Biochemist: The target is a DUF2507 domain-containing protein from Bacillaceae: MVPMFAYELLRDILIPEMLGKDTDEISYWVGKHIARTFPLLSVEEISSFFKEAAWGHLELVEQNKKEMKLELTGEIVERRLLMHDEPSFRLEAGFIAEQIQSQKNIITEAHEEIAKRKKKVYFIVRWDLKDHVQGEI

The starting minibinder is: MKYTDEEFDEMEEKLIKMFLKYVEENGSATPLQIEIFKAALEAIFDILKEGHPGADYIIRWLESQ

Structure prediction before any mutation:
Amino acid sequence: MVPMFAYELLRDILIPEMLGKDTDEISYWVGKHIARTFPLLSVEEISSFFKEAAWGHLELVEQNKKEMKLELTGEIVERRLLMHDEPSFRLEAGFIAEQIQSQKNIITEAHEEIAKRKKKVYFIVRWDLKDHVQGEI
Amino acid sequence: MKYTDEEFDEMEEKLIKMFLKYVEENGSATPLQIEIFKAALEAIFDILKEGHPGADYIIRWLESQ
């Protein structure tokens, strides 16, 4: 529970209380910042990072030319869904979006869909093949 | 701007110290988990330094600890 106290305090208490209606937008940006601090080279590495960070079990469940769908499960996810009425997963969405954007070099966005009855969270990650990232490599 | 950059840095350092103290007293965190926590705080404090009103909340919370 040690990472859980500081993690839960930050994620589920301080951030919503500090930021109010800005919580989702800022959490998304925070997730992108973390991703830039820890750049990863594949979806498999993203899944391993989620495990090591104690964010949960992340698995790719569908992918096509324009999007992918990831599934987040595990005891930590179930605890957050049980203990909080509407826990935010925007930070995780931002992290995933930034990682996929860097890997594909295409502007990428993500959103989450909480399946509370199934005790799961889905991330829908989308990119547009016309929107390449303008950065240097 | 209600707080200086130095005051924000002190707030951030205090939160990191509280996290590390909790880890020492009640369990453990891996080095990666510590670095993730620090990266998240860095992002949040960058936003607070731009004048977000959430700075008032975190100061009151820290004073109550």

All structures and binding outcomes here are computed rather than measured.

The first step changes binder Gly27 to Asp and Ile36 to Pro. Gly27, in a loop, has no stable target contact; Ile36, in helix 2, rests against target Ile34, Phe38, Phe49 and Ala53. Verdict on the pair?

Structural biologist: Predicted to be detrimental. Pro36 keeps only the two phenylalanines, and binder Gln33 and Glu42 lose their hydrogen bonds to the target. Proline may distort the helix, though Asp27 could contribute.

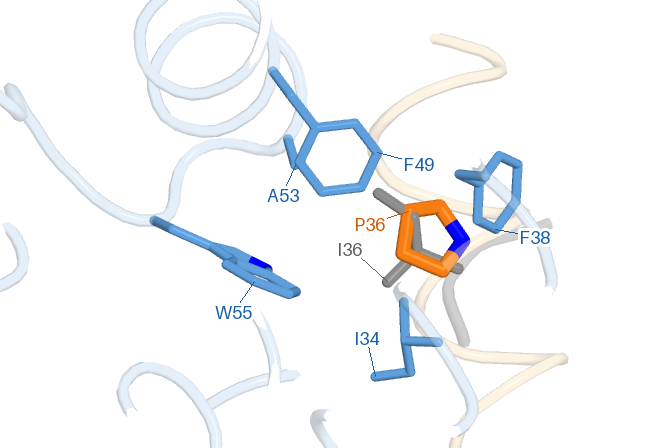
Ile36 to Pro, with the old side chain gray, the new orange, and target residues, including Phe38 and Phe49, blue. These views use one predicted model apiece and draw its polar contacts as dashes; the discussion ignores those that don't recur across predictions.

Biochemist: Next come Tyr22 to Phe in helix 1 and Glu35 to Gln in helix 2. The originals touch target Phe5 and Phe38, respectively. Does this weaken or strengthen the grip?

Structural biologist: Neither, the predicted grip is essentially unchanged. Phe22 adds target Val2 and Ala6, and Gln35 keeps Phe38, suggesting that the hydroxyl and the charge are dispensable.

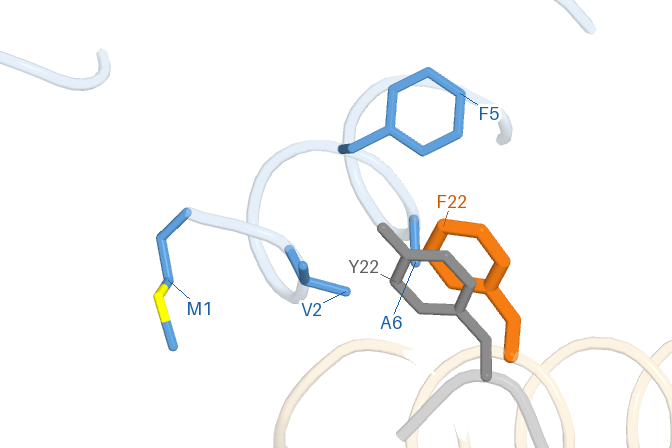
Tyr22 to Phe beside target Val2, Phe5 and Ala6.

Biochemist: Binder Glu42, in helix 2, hydrogen-bonds to target His33. Is binding better with Glu42 to His, plus Gly27 to Val in the loop?

Structural biologist: No, it is predicted to be worse. His42 only grazes target His33, and binder Ala43 leaves target Trp29. Either poorer contact there or losing a flexible glycine could be responsible.

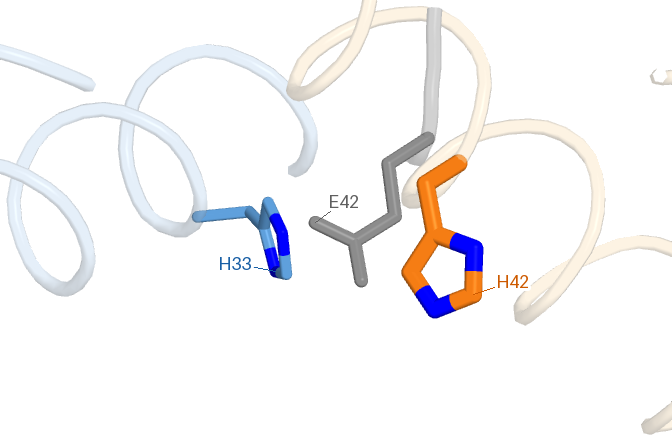
Glu42 to His beside target His33.

Biochemist: Binder Leu15, in helix 1, brushes target Leu14, while Glu35 meets target Phe38. Verdict on Leu15 to Lys with Glu35 to Leu?

Structural biologist: Neutral, by prediction. Lys15 has no lasting contact, Leu35 retains target Phe38, and contacts elsewhere come and go. Position 35 seems tolerant of quite different chemistry.

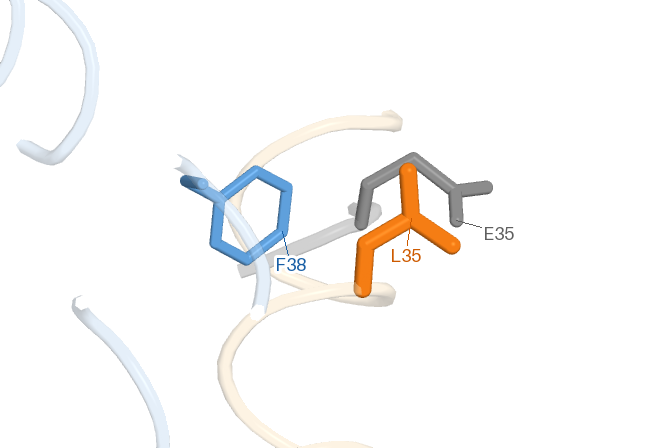
Glu35 to Leu beside target Phe38.

Biochemist: The binder's loop residue Asn26 has no steady partner on the target. Does Asn26 to His loosen or tighten the hold?

Structural biologist: Neither, the modelled hold stays about the same. His26 merely skims target Met4, probably burying too little surface to matter.

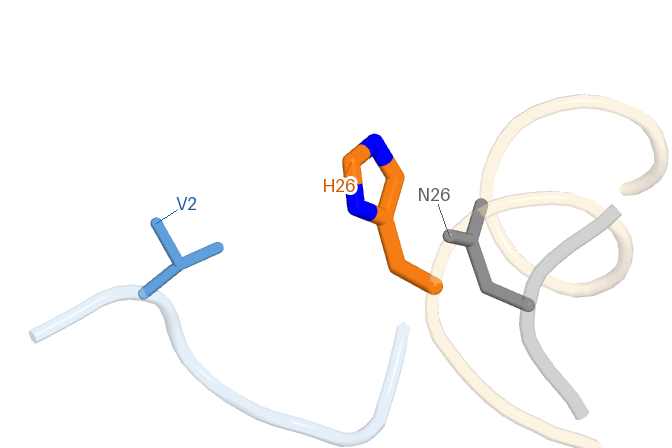
Asn26 to His with target Val2.

Biochemist: Binder Leu32, in helix 2, lies against target Phe38, Phe49 and Glu52. Is binding better with Leu32 to Phe?

Structural biologist: No, it is predicted to be about the same. The ring keeps those partners and adds target Ala53, so leucine apparently covers this largely hydrophobic patch well enough.

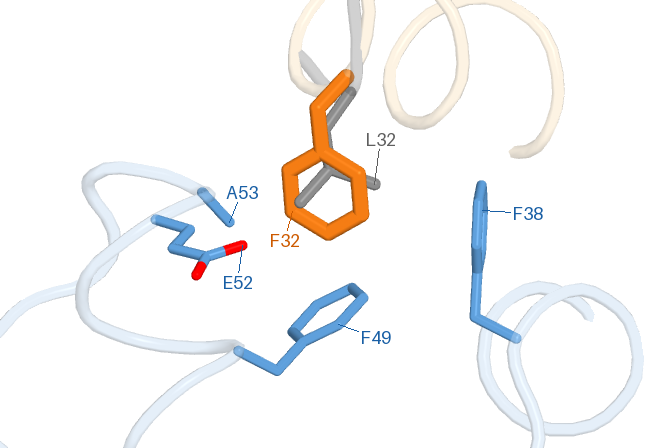
Leu32 to Phe beside target Phe38, Phe49, Glu52 and Ala53.

Biochemist: Binder Gln33, in helix 2, hydrogen-bonds to the backbone of target Glu52 and touches Ala53. Verdict on Gln33 to His?

Structural biologist: Detrimental in the prediction. Histidine preserves both interactions, although binder Ala43 loses target Trp29. The local contacts don't explain the decline.

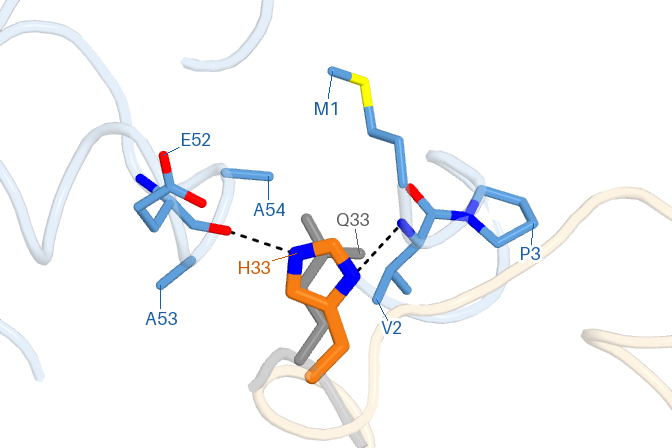
Gln33 to His near target Pro3, Glu52 and Ala53.

Biochemist: The binder's loop residue His52 touches target Leu19 and hydrogen-bonds to Asp22. Binder Tyr57, in helix 3, leans on target Glu17 and Met18. Do His52 to Tyr and Tyr57 to Asn weaken or strengthen the grip?

Structural biologist: They strengthen the predicted grip, and this design replaces the original as the incumbent. Tyr52 keeps the hydrogen bond and nestles against target Asp22 and Ile26, while Asn57 scarcely reaches tyrosine's former partners. Elsewhere, binder Tyr22 gains target Leu9, and binder Val23 and Asn26 gain target Phe5, though Gln33 loses its bond to target Glu52. The added packing may explain the gain, but neither substitution can be credited alone.

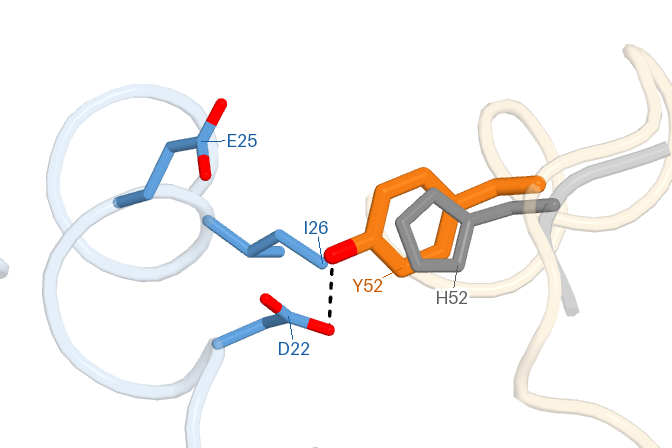
His52 to Tyr near target Asp22, Glu25 and Ile26, with the old binder laid onto the new pose.

Biochemist: Binder Gln33 now hydrogen-bonds to the target backbone at Pro3 and Ala53, and contacts Ala6 and Ala53. Is binding better with Gln33 to Trp?

Structural biologist: No, it is predicted to be far worse. Trp33 touches all three residues but loses the Pro3 bond, and binder Val23, Asn26 and Thr30 lose contacts near the target's N-terminus. Since histidine also fares poorly, this site probably prefers a slender, flexible amide to a ring.

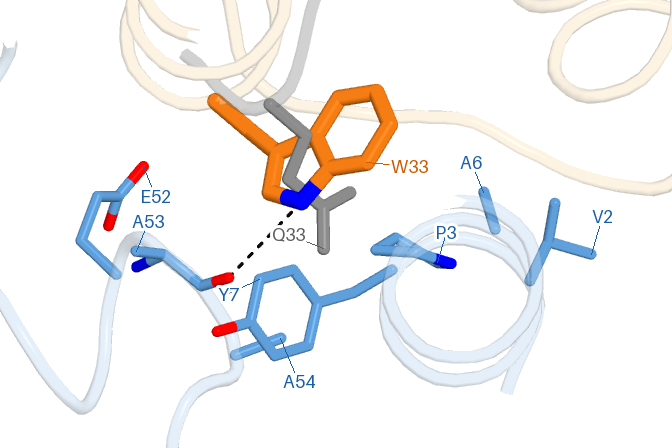
Gln33 to Trp near target Pro3, Ala6 and Ala53.

Biochemist: In binder helix 2, Ala40 touches target Leu10 and Leu41 touches target Met18. Verdict on Ala40 to Gln with Leu41 to Ile?

Structural biologist: Strongly detrimental, as modelled. Gln40 reaches target Leu10 and Ile34, Ile41 only brushes Leu10, and the binder shifts position. A larger polar group may fit badly among these hydrophobic residues, and losing Met18 could also hurt.

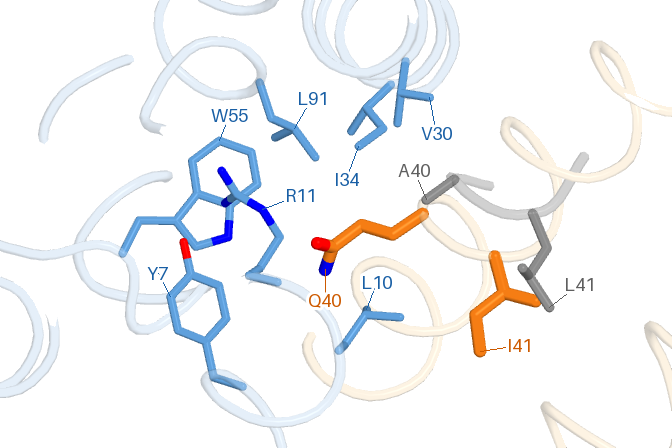
Ala40 to Gln and Leu41 to Ile near target Leu10, Val30 and Ile34.

Biochemist: At those same positions, do Ala40 to Val and Leu41 to Val loosen or tighten the hold?

Structural biologist: They greatly loosen the predicted hold. Val40 contacts target Leu10, Val30, Ile34 and Leu91, while Val41 has no stable partner. The extra contacts may reflect crowding, and beta-branched valine suits helices less well than either original residue.

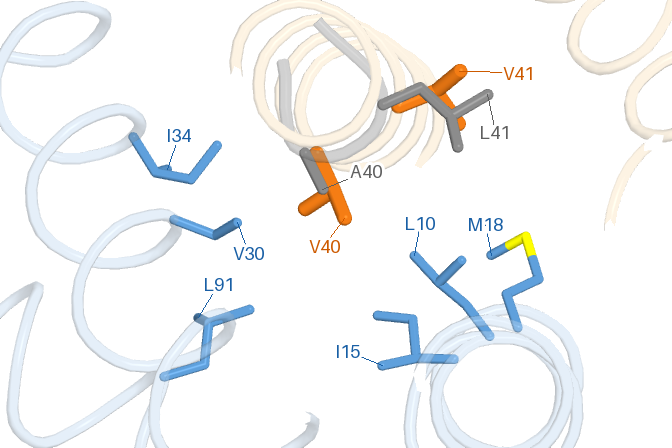
Ala40 to Val and Leu41 to Val near target Leu10, Met18, Val30 and Ile34.

Biochemist: Binder Leu32 still meets target Phe38, Phe49 and Glu52, and Ile47, in helix 2, meets target Trp29. Is binding better with Leu32 to Phe and Ile47 to Pro?

Structural biologist: No, computed binding is much worse. Phe32 again adds target Ala53 and Pro47 keeps Trp29, but contacts with target Pro3 and Phe5 are lost. Phe32 alone is neutral in the starting design, so suspicion falls on proline, which cannot donate a helical hydrogen bond.

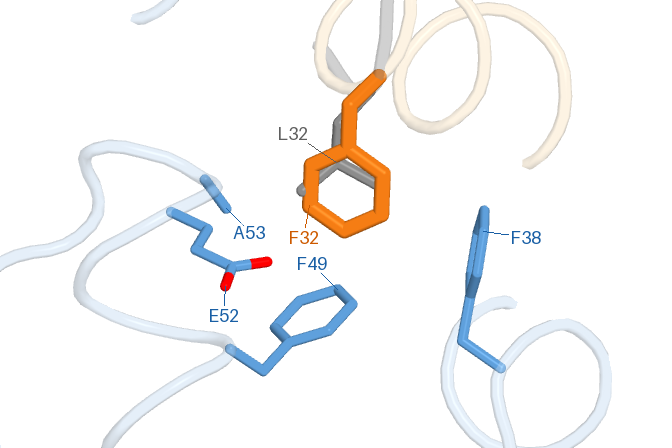
Leu32 to Phe with target Phe38, Phe49, Glu52 and Ala53.

Biochemist: The incumbent's Ile36 sits among target Phe38, Phe49, Ala53 and Trp55. Verdict on Ile36 to Leu?

Structural biologist: Predicted to be detrimental. Leucine keeps all four partners, yet the binder loses packing at target Pro3 and Phe5. Isoleucine's branching may seat the helix better in this aromatic pocket.

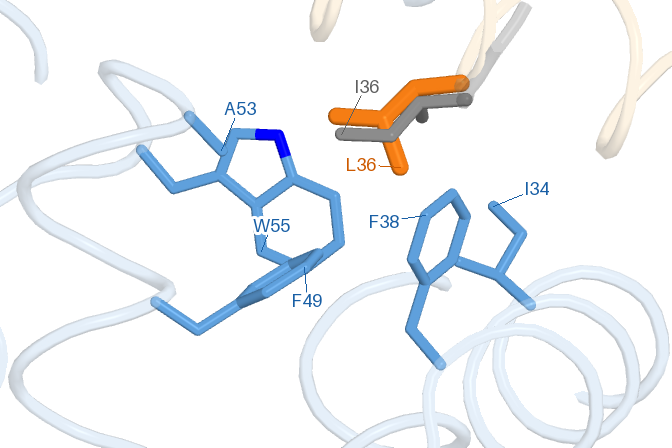
Ile36 to Leu among target Phe38, Phe49, Ala53 and Trp55.

Biochemist: Binder Ala40 contacts target Leu10, and Tyr52 engages target Asp22 and Ile26. Do Ala40 to Leu and Tyr52 to Leu weaken or strengthen the grip?

Structural biologist: They sharply weaken the predicted grip. Leu40 adds target Ile34 and Leu91, while Leu52 keeps only Ile26, losing the hydrogen bond. Crowding at position 40 is again plausible, but each enlargement there comes with a second substitution.

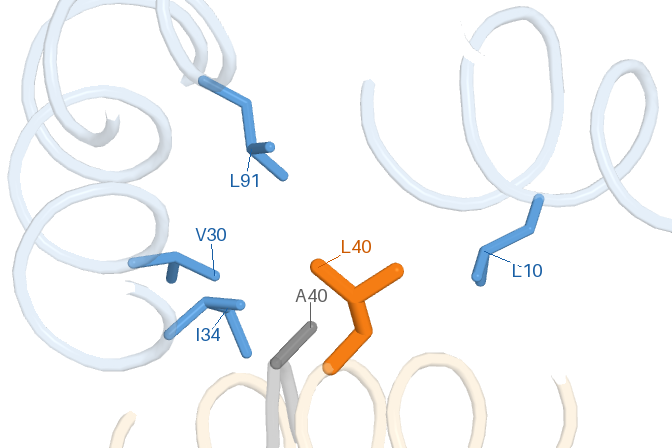
Ala40 to Leu near target Leu10, Val30, Ile34 and Leu91.

Biochemist: The binder's loop residue Ser28 grazes target Pro3 and Ala6. Is binding better with Ser28 to Gly?

Structural biologist: Yes, it is predicted to be better, and Gly28 joins the incumbent. It only skims target Pro3, but binder Val23 gains target Ala6. Meanwhile, binder Thr30 leaves target Pro3 and Gln33 loses its bond to target Ala53. Glycine's backbone freedom may let the loop turn more comfortably.

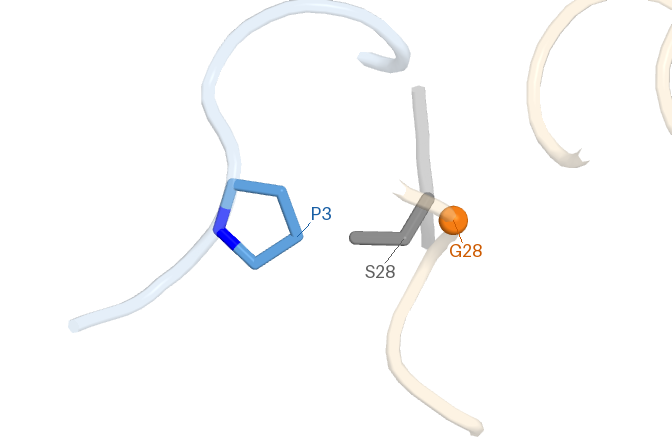
Ser28 to Gly beside target Pro3.

Biochemist: Binder Leu15 now rests on target Met18, while Glu42 both touches and hydrogen-bonds to target His33. Verdict on Leu15 to Ile with Glu42 to Gln?

Structural biologist: Neutral, as computed, so the incumbent stays. Both contacts become marginal, while binder Ala40 gains target Ile34. The hydrogen bond therefore seems inessential.

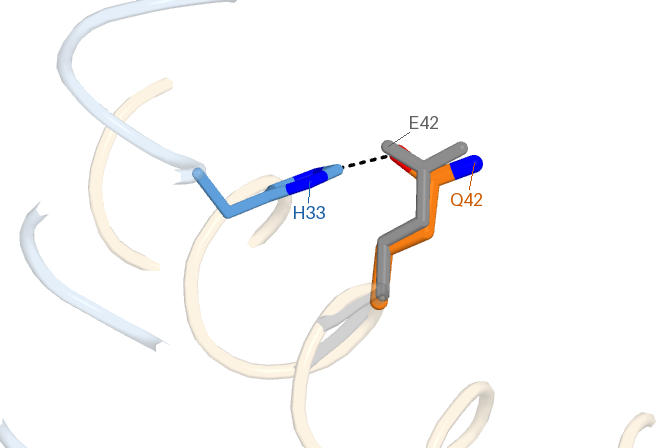
Glu42 to Gln beside target His33.

Biochemist: Binder Ile47 now just brushes target Ile26, and Trp61, in helix 3, covers target Leu14 and Glu17. Do Ile47 to Leu and Trp61 to Leu loosen or tighten the hold?

Structural biologist: They tighten the predicted hold, and both are kept. Leu47 fits against target Ile26 and Trp29, while Leu61 retains only Glu17. Binder Ile44 gains target Leu19, and Asn57 contacts target Met18 and hydrogen-bonds to its backbone, though Tyr52 leaves target Ile26. A better shape at 47 and less bulk at 61 may together let both helices settle closer.

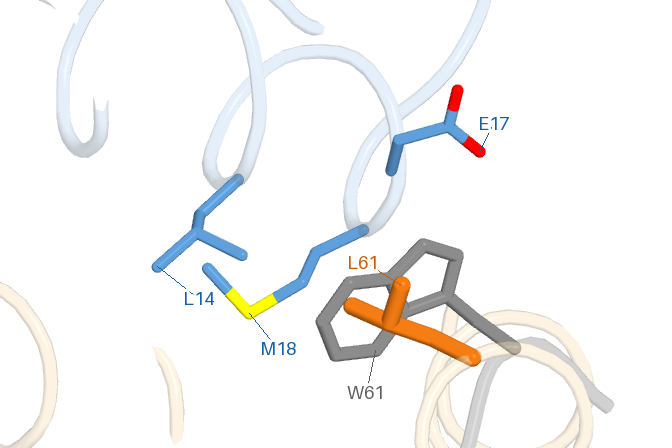
Trp61 to Leu beside target Leu14, Glu17 and Met18.

Biochemist: Which design is best overall?

Structural biologist: The one carrying Ser28 to Gly, Ile47 to Leu, His52 to Tyr, Tyr57 to Asn and Trp61 to Leu. It has a confidently modelled interface and is predicted to bind far better than the starting design: MKYTDEEFDEMEEKLIKMFLKYVEENGGATPLQIEIFKAALEAIFDLLKEGYPGADNIIRLLESQ

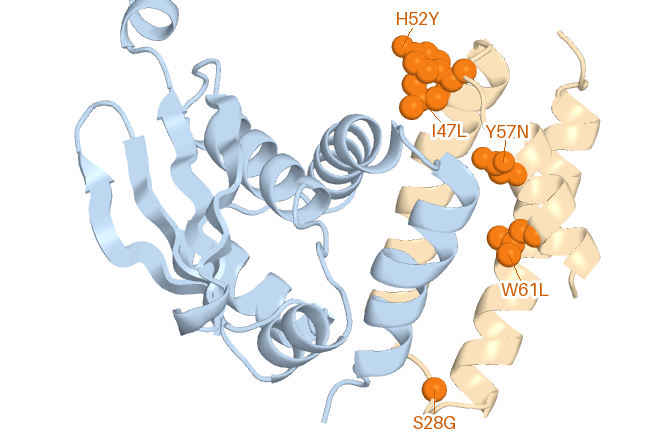
The final complex, with the target pale blue, the binder pale orange and substituted side chains as orange spheres.

Biochemist: What does this target want from a binder?

Structural biologist: The predictions favor an intact, largely hydrophobic helix 2. That means Leu or Phe at 32 and Ile at 36 against target Phe38 and Phe49, Gln33 bonding to the target backbone, and probably a small Ala40 beside Leu41, which meets target Met18. Binder Phe19, Tyr22 and Val23 cover the target's N-terminal helix, followed by a loop that benefits from Gly28.

Around target residues 17 to 29, the predictions favor two binder pairs: Tyr52 with Asn57, and Leu47 with Leu61. Binder positions 15 and 35 look tolerant. The things to avoid are prolines in helix 2, rings at 33, even the leucine isomer at 36, and probably extra bulk at 40 or beta-branching at 41.